Engineer: Let's set out both molecules. The target is a putative Fis-like DNA-binding protein from Pseudomonadota, possibly only one domain of it: MSKQDVLEECVRTSLERYFADLEGDAPQNMWNMVMTAVERPVLEVVMKQAGGNQSRASEMLGITRNTLRKKLQAHSLIPN
The starting binder is an antibody Fv, with a heavy chain (HC) and a light chain (LC): VH: QVQLVQSGAEVKETGESLNISCKVSGNGFTDHHMSWVRQMPGNGLEWMGRINPGDSRTNYRPSFQGHVTISADKSTSTAYLQWRSLKASDTAMYYCARGMESSGRSAFELRALGIWGQGTMVTVSS VL: EIVMTQSPLTLPVTPGAPASISCRSSQSLLRHFGIKLLDWYLQKPGQSPQLLIYLGSNRFSGVPDRFSGSGSGTDFTLKISRVEAEDVGVYYCMQITRSGDFGQGTRLEIK
Where on the target does it sit, and how far can we trust what we say about it?

Analyst: It sits on a patch made of two helices and the loop between them. The first helix contributes target S14, L15, R17, Y18, A20, D21 and L22, the loop runs from target E23 to N29, and the second helix adds target M33, V34 and A37. Three acids, target D21, E23 and D25, lie close together in sequence, while target L15, M33, V34 and A37 offer a greasy surface. The starting HC faces the acids and the loop with H33, R50, R57 and R111, and packs F108 against target Y18, D21 and L22. The LC reaches the helices mainly through its first loop, CDR-L1. Residue numbers simply count along each chain.

As for trust, each verdict on binding is read from a model's estimate of the interface, and the structures are modelled too, so nothing here is measured.

Engineer: Round one starts in CDR-L1, with LC F33→H. An aromatic ring stays, but a more polar one. What happens?

Analyst: This mutation is predicted to impair binding severely, so the starting design remains the best design so far. LC F33 packs on target S14, L15, M33, V34 and A37, the greasy heart of the site. With H33, the model finds no placement on the target that it can trust. The likely reason is polarity: histidine is a poor match for so greasy a pocket.

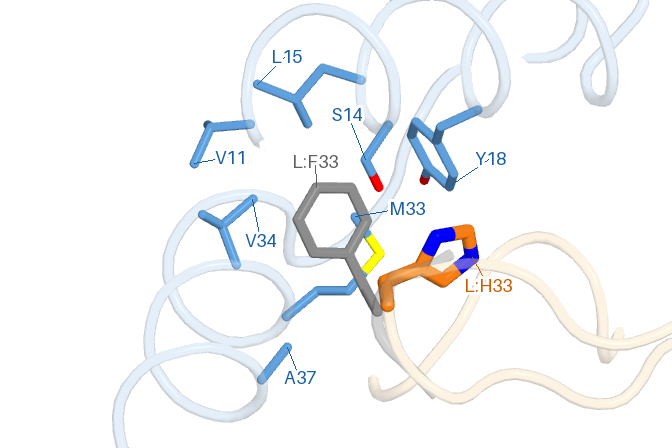
Close-up of LC F33→H with target V11, S14, L15, Y18, M33, V34 and A37; the old side chain is gray, the new one orange and the target's residues blue. The close-ups each come from a single predicted structure, whose polar contacts are dashed; the text follows the consensus of the predictions, so the two can differ.

Engineer: Round two goes back to F33 and pairs two mutations: HC N52→D in CDR-H2 and LC R31→L in CDR-L1. Does the pair help?

Analyst: It is a poorer predicted binder, and neither mutation is kept. HC N52 only grazes target D25, and D52 has no lasting contact at all. LC R31 forms a salt bridge with target D21, whereas L31 merely packs against it. Charge probably matters, since one mutation adds an acid near an acidic stretch and the other removes a positive charge from it. The two come together, though, so the cost can't be divided between them.

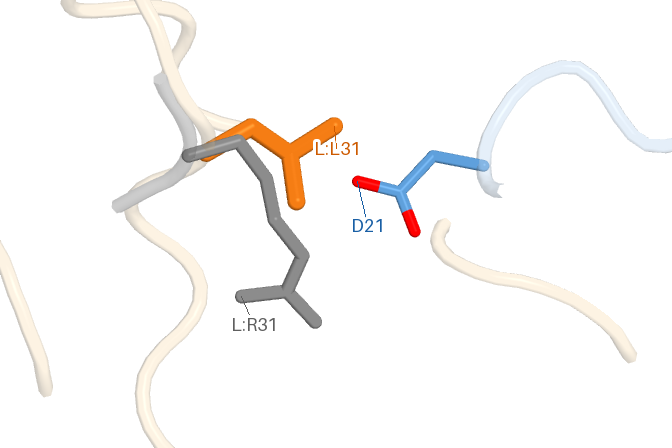
Close-up of LC R31→L with target D21.

Engineer: Round three is also a pair, this time all on the heavy chain: HC H33→G in CDR-H1 and HC R105→Y in CDR-H3. How does it fare?

Analyst: The pair is expected to hurt badly, and the starting design still stands. HC H33 hydrogen-bonds to target D25, and HC R105 uses its backbone to hydrogen-bond to target N29. With both changed, the model no longer offers a dependable pose, so neither contact can be counted on. Glycine has no side chain with which to replace histidine's bond, which may be part of the trouble, but the tyrosine can't be cleared or blamed separately.

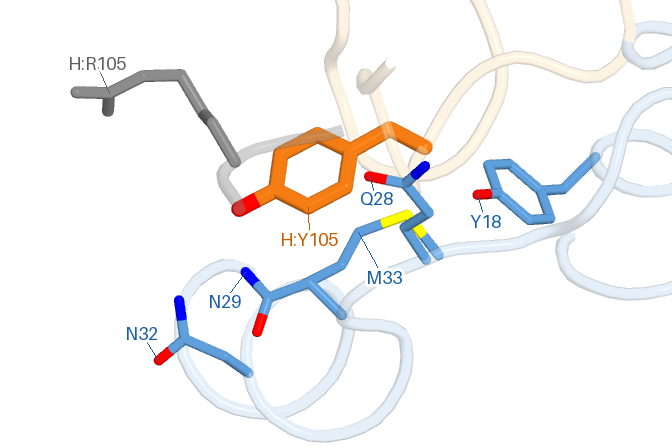
Close-up of HC R105→Y, the variant laid onto the earlier design's pose, with target Y18, Q28, N29, N32 and M33.

Engineer: Round four makes one change late in CDR-H3, HC L110→K, trading a greasy side chain for a positive one. What is the verdict?

Analyst: HC L110→K is a better predicted binder, so it becomes the best design so far and K110 is carried forward. The contacts say little about why. L110 lightly touches target Q28, and K110 lightly touches target A26. A positive charge may simply suit the neighborhood of target D21, E23 and D25, but no salt bridge from K110 appears, so that remains a guess.

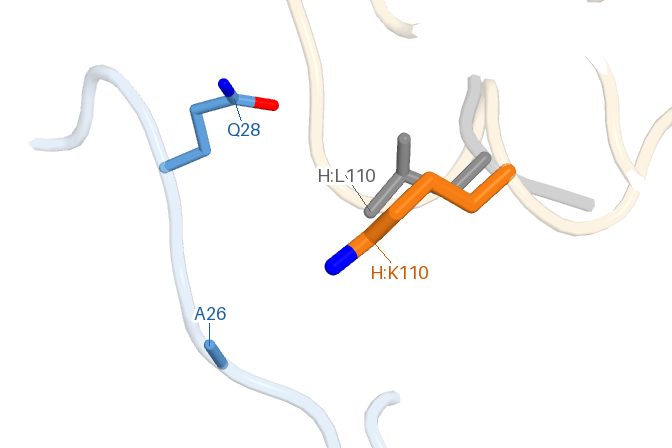
Close-up of HC L110→K with target A26 and Q28.

Engineer: With K110 in place, round five changes two more CDR-H3 residues, HC M100→L and HC G104→P. Does the loop accept them?

Analyst: No, together they are predicted to diminish binding sharply, and both are dropped. M100 has no regular target contact, and neither does L100. At 104, the proline actually gains a backbone hydrogen bond to target N29, where glycine made only light contact. Elsewhere, HC H33 loses its bond to target D25 and HC R105 loses its backbone bond to target N29. Proline is far more rigid than glycine, so a disturbed loop is a reasonable suspicion, though the pair leaves it unproven.

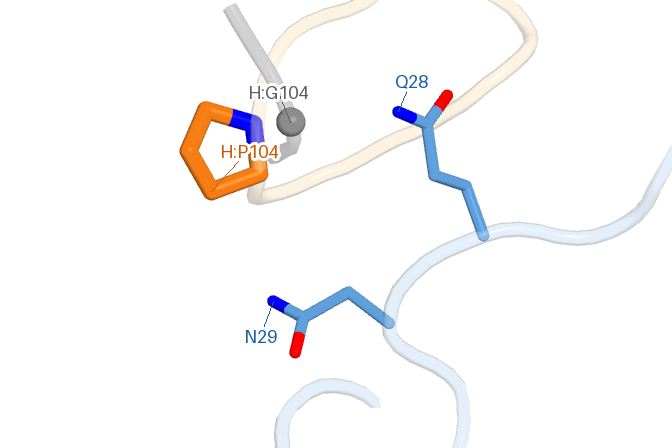
Close-up of HC G104→P with target Q28 and N29.

Engineer: Round six returns to CDR-L1 and puts in two acids at once, LC L29→D and LC R31→E. What do they do?

Analyst: The two acids are predicted to improve binding, and both join K110 in the best design so far. LC L29 has no steady contact, but D29 packs on target R17 and hydrogen-bonds to it through its backbone. LC R31 gives up its salt bridge with target D21, and E31 makes a backbone hydrogen bond to target R17 instead. LC H32 also shifts, gaining a hydrogen bond to target D21 and packing on target Y18. Not everything is gain: LC R98 loses its salt bridge with target E23. Acids beside a basic arginine make sense by charge, but this round doesn't show which of the two matters more.

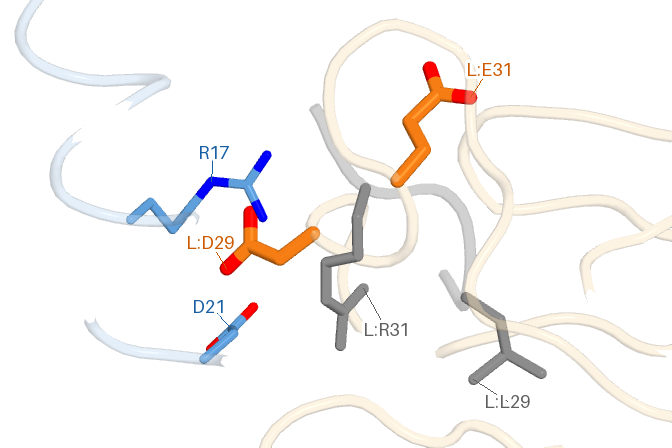
Close-up of LC R31→E and LC L29→D with target R17 and D21.

Engineer: Round seven revisits a CDR-H3 position on that new background, with HC R105→K. One positive side chain replaces another. Any effect?

Analyst: Predicted binding stays level, so R105 is retained. Both residues make the same backbone hydrogen bond to target N29. Because the backbone does the work and the charge is unchanged, a neutral result is unsurprising.

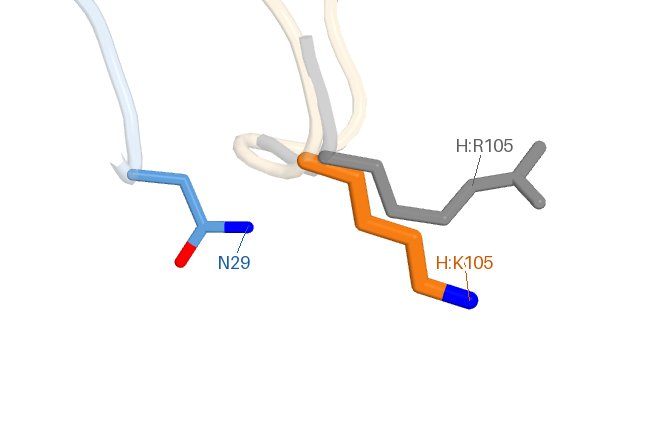
Close-up of HC R105→K with target N29.

Engineer: Round eight enlarges the next residue, HC S106→Y. Does an added aromatic ring find something to hold?

Analyst: It makes no real difference to predicted binding, and S106 stays. Serine and tyrosine alike only brush target Q28. The model also drops two nearby hydrogen bonds, HC S102 to target Q28 and HC R105's backbone to target N29, with no visible penalty. The contacts don't explain why that loss costs nothing.

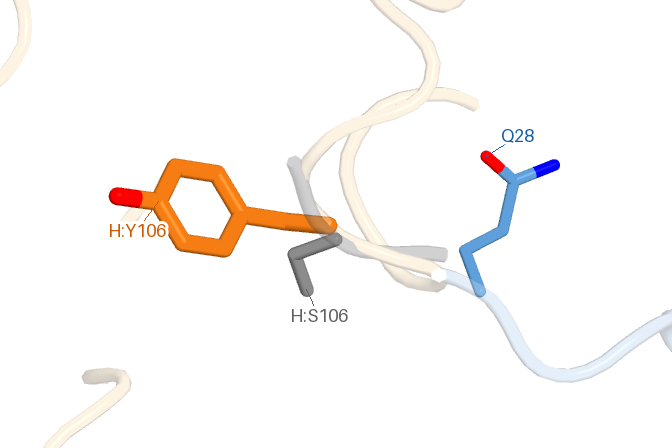
Close-up of HC S106→Y with target Q28.

Engineer: Round nine combines LC D29→A with LC F33→I, both in CDR-L1. Can smaller, uncharged or non-aromatic side chains serve here?

Analyst: This pair is predicted to destabilize the complex by a wide margin, so D29 and F33 remain. I33 still packs on target S14, L15, M33, V34 and A37, just as F33 does. The visible loss is at 29, where alanine barely meets target R17 and the backbone hydrogen bond is gone. LC R98 also stops packing on target E23. The missing acid beside an arginine is a plausible cause, but the loss of the aromatic ring at 33 can't be excluded.

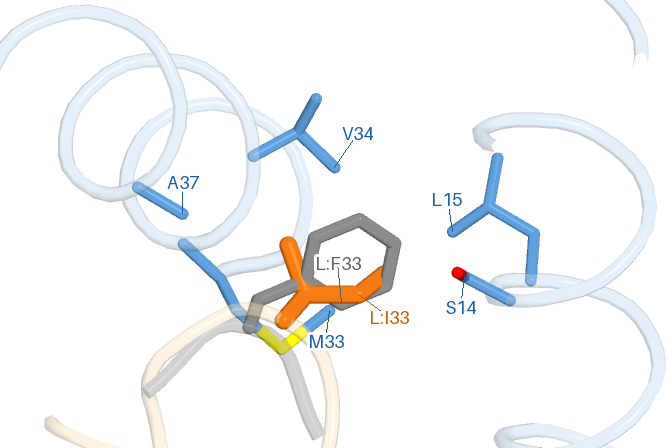
Close-up of LC F33→I with target S14, L15, M33, V34 and A37.

Engineer: Round ten puts an acid where the heavy chain has its large greasy side chain, HC F108→D. What becomes of the design?

Analyst: Surprisingly, it comes out about even with the best design so far, which keeps F108. The phenylalanine packs on target Y18, D21 and L22, while D108 only skims Y18. LC H32 also stops packing on target R17. In return, HC R111 gains a salt bridge with target E23, which may offset the loss, though the contacts alone don't settle it.

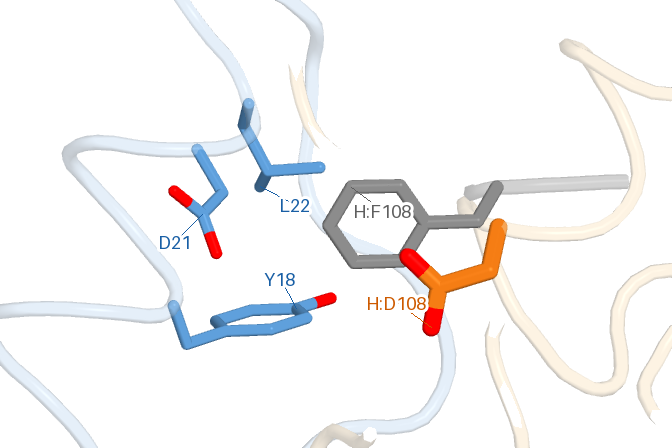
Close-up of HC F108→D with target Y18, D21 and L22.

Engineer: Round eleven turns to that arginine itself: HC R111→V, a charged side chain exchanged for a short greasy one. Is it missed?

Analyst: Yes, the change is expected to hurt, and R111 stays. Its side chain hydrogen-bonds to the backbone of target D21 and L22 and forms a salt bridge with target D25. V111 has no steady contact. HC R50 picks up a salt bridge with target D25 and HC H33 packs there, yet these gains don't make up the difference. Valine can't supply the positive charge that this acidic stretch appears to favor.

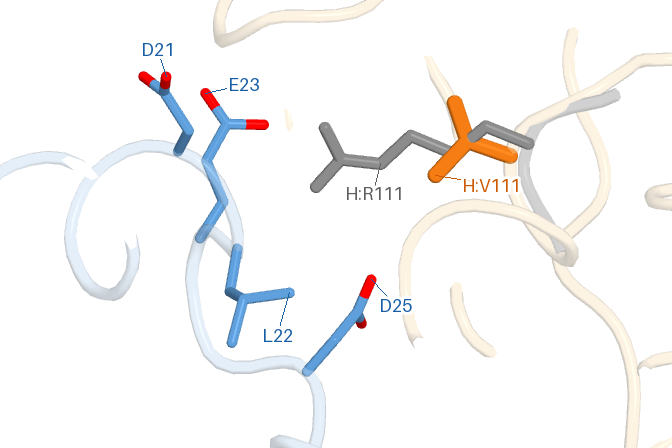
Close-up of HC R111→V with target D21, L22, E23 and D25.

Engineer: Round twelve moves to CDR-L3, with LC T97→H. Does the larger side chain earn its place?

Analyst: Its predicted binding is essentially unchanged, so T97 is kept. T97 hardly meets target D21, while H97 packs on it and hydrogen-bonds to it. At the same time, neighboring LC R98 stops packing on that same aspartate. One contact may be replacing another rather than adding to it.

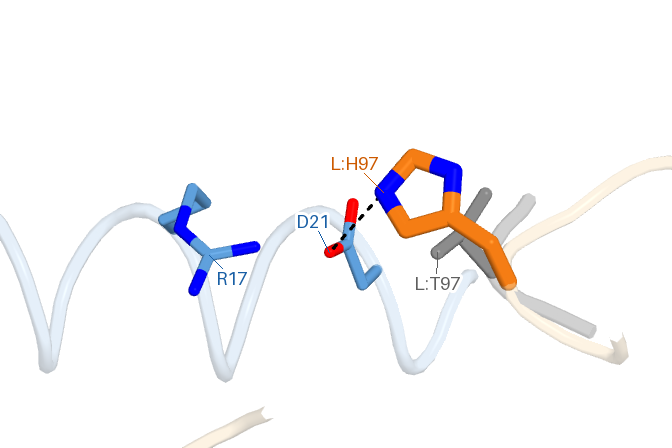
Close-up of LC T97→H with target R17 and D21.

Engineer: Round thirteen tests CDR-H2 with HC N59→P. Does proline disturb this loop?

Analyst: Not noticeably: the variant is predicted to bind about as well as the best design so far, which retains N59. Both residues graze target E23 and do little else. With so slight a contact to begin with, there is probably not much to lose.

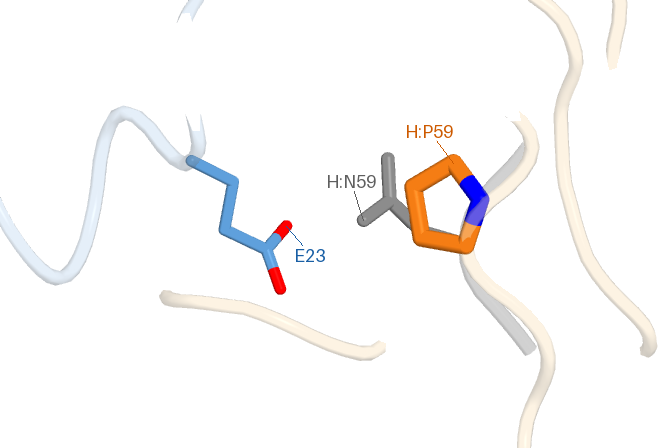
Close-up of HC N59→P with target E23.

Engineer: Round fourteen makes two CDR-H3 side chains bulkier, HC S102→T and HC A107→I. Does the extra bulk pay?

Analyst: The pair neither helps nor hurts in the predictions, and S102 and A107 stay. T102 keeps the hydrogen bond to target Q28 and packs on it as well, and I107 packs on Q28 just as A107 does. Extra greasy bulk against a polar glutamine may simply have little to offer.

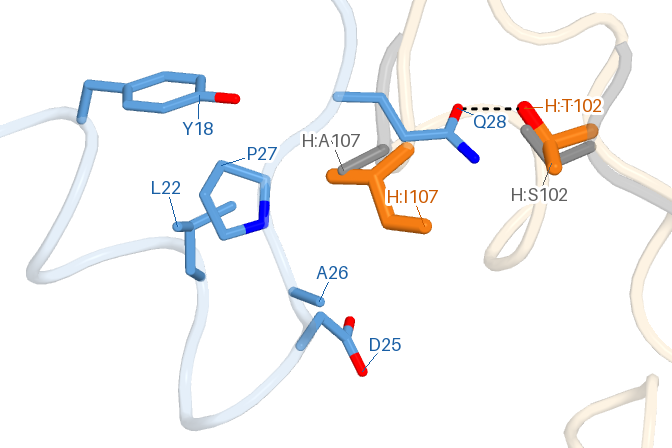
Close-up of HC A107→I and HC S102→T with target Y18, L22, D25, A26, P27 and Q28.

Engineer: Round fifteen returns to CDR-L1 with a single mutation, LC D29→V. What does it tell us about that aspartate?

Analyst: On its own, this change is predicted to weaken binding, so D29 stays. V29 loses both the packing on target R17 and the backbone hydrogen bond to it. LC L30 begins to pack on target D21, and the salt bridge of LC R98 moves from target D21 to target E23, but neither rescues the result. Here nothing else is mutated, so the loss belongs to position 29. An acid near a basic arginine likely suits the spot better than a greasy side chain.

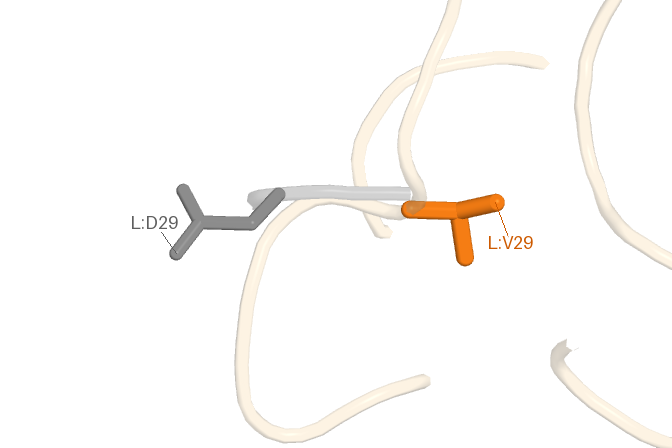
Close-up of LC D29→V, the old binder laid onto the new pose, with no target residue close enough to be drawn.

Engineer: Round sixteen pairs HC S106→V in CDR-H3 with LC H32→E in CDR-L1. Does another acid help in this loop?

Analyst: The pair leaves predicted binding roughly where it was, and neither mutation is adopted. V106 brushes target Q28 much as S106 does. E32 gains a salt bridge with target R17 but gives up the hydrogen bond to target D21, and now sits near that residue with the same negative charge. Attraction to one neighbor and repulsion from the other may roughly cancel.

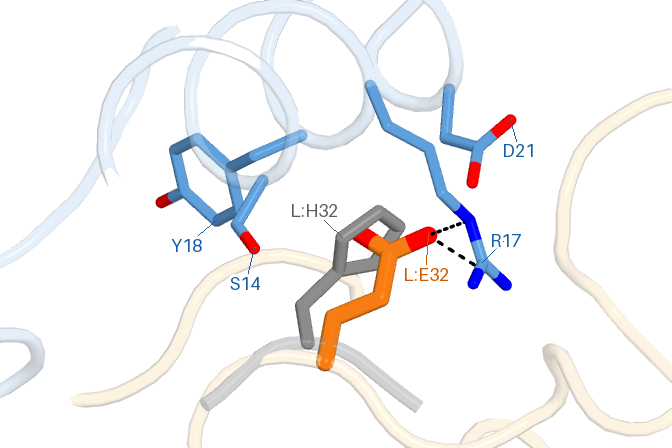
Close-up of LC H32→E with target S14, R17, Y18 and D21.

Engineer: So which design comes out on top overall?

Analyst: The one carrying HC L110→K, LC L29→D and LC R31→E. It is a far better predicted binder than the starting design, although confidence in its modelled interface is only moderate. Its sequence is: VH: QVQLVQSGAEVKETGESLNISCKVSGNGFTDHHMSWVRQMPGNGLEWMGRINPGDSRTNYRPSFQGHVTISADKSTSTAYLQWRSLKASDTAMYYCARGMESSGRSAFEKRALGIWGQGTMVTVSS VL: EIVMTQSPLTLPVTPGAPASISCRSSQSDLEHFGIKLLDWYLQKPGQSPQLLIYLGSNRFSGVPDRFSGSGSGTDFTLKISRVEAEDVGVYYCMQITRSGDFGQGTRLEIK

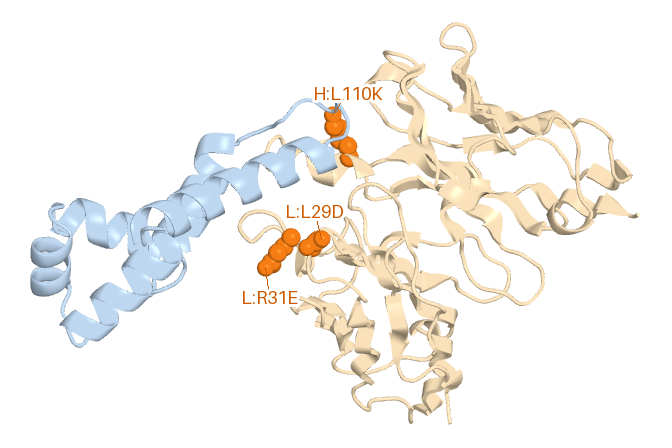
The whole final complex, with the target in pale blue, the binder in pale orange and the side chains that differ from the start as orange spheres.

Engineer: What, then, does this target want from a binder?

Analyst: The predictions favor three things. First, a greasy aromatic at LC 33, set against target S14, L15, M33, V34 and A37. Histidine fails there, and isoleucine remains unresolved because it was tried only alongside D29→A.

Second, positive charge facing target D21, E23 and D25. HC R111 is the best-supported case, since valine alone does worse. HC R50, HC R57 and LC R98 also make salt bridges here but are never mutated, so their importance is inferred. Lysine at HC 110 helps, for reasons the contacts leave open.

Third, an acid at LC 29, beside target R17. Valine there is worse by itself, and alanine is worse in company with F33→I. Glutamate at LC 31 works together with D29, but its own share is unknown.

Other positions look forgiving. HC R105 accepts lysine, HC N59 accepts proline, and LC T97 accepts histidine. HC S106 takes tyrosine, and even HC F108 can become aspartate without a predicted loss. Changes at HC 102 and 107 are neutral as a pair, as are valine at HC 106 and glutamate at LC 32.

What the predictions advise against is a polar ring at LC 33, losing the arginine at HC 111, or a greasy side chain at LC 29. More tentatively, because the mutations came in pairs, they also caution against proline at HC 104, glycine at HC 33 and an extra acid at HC 52.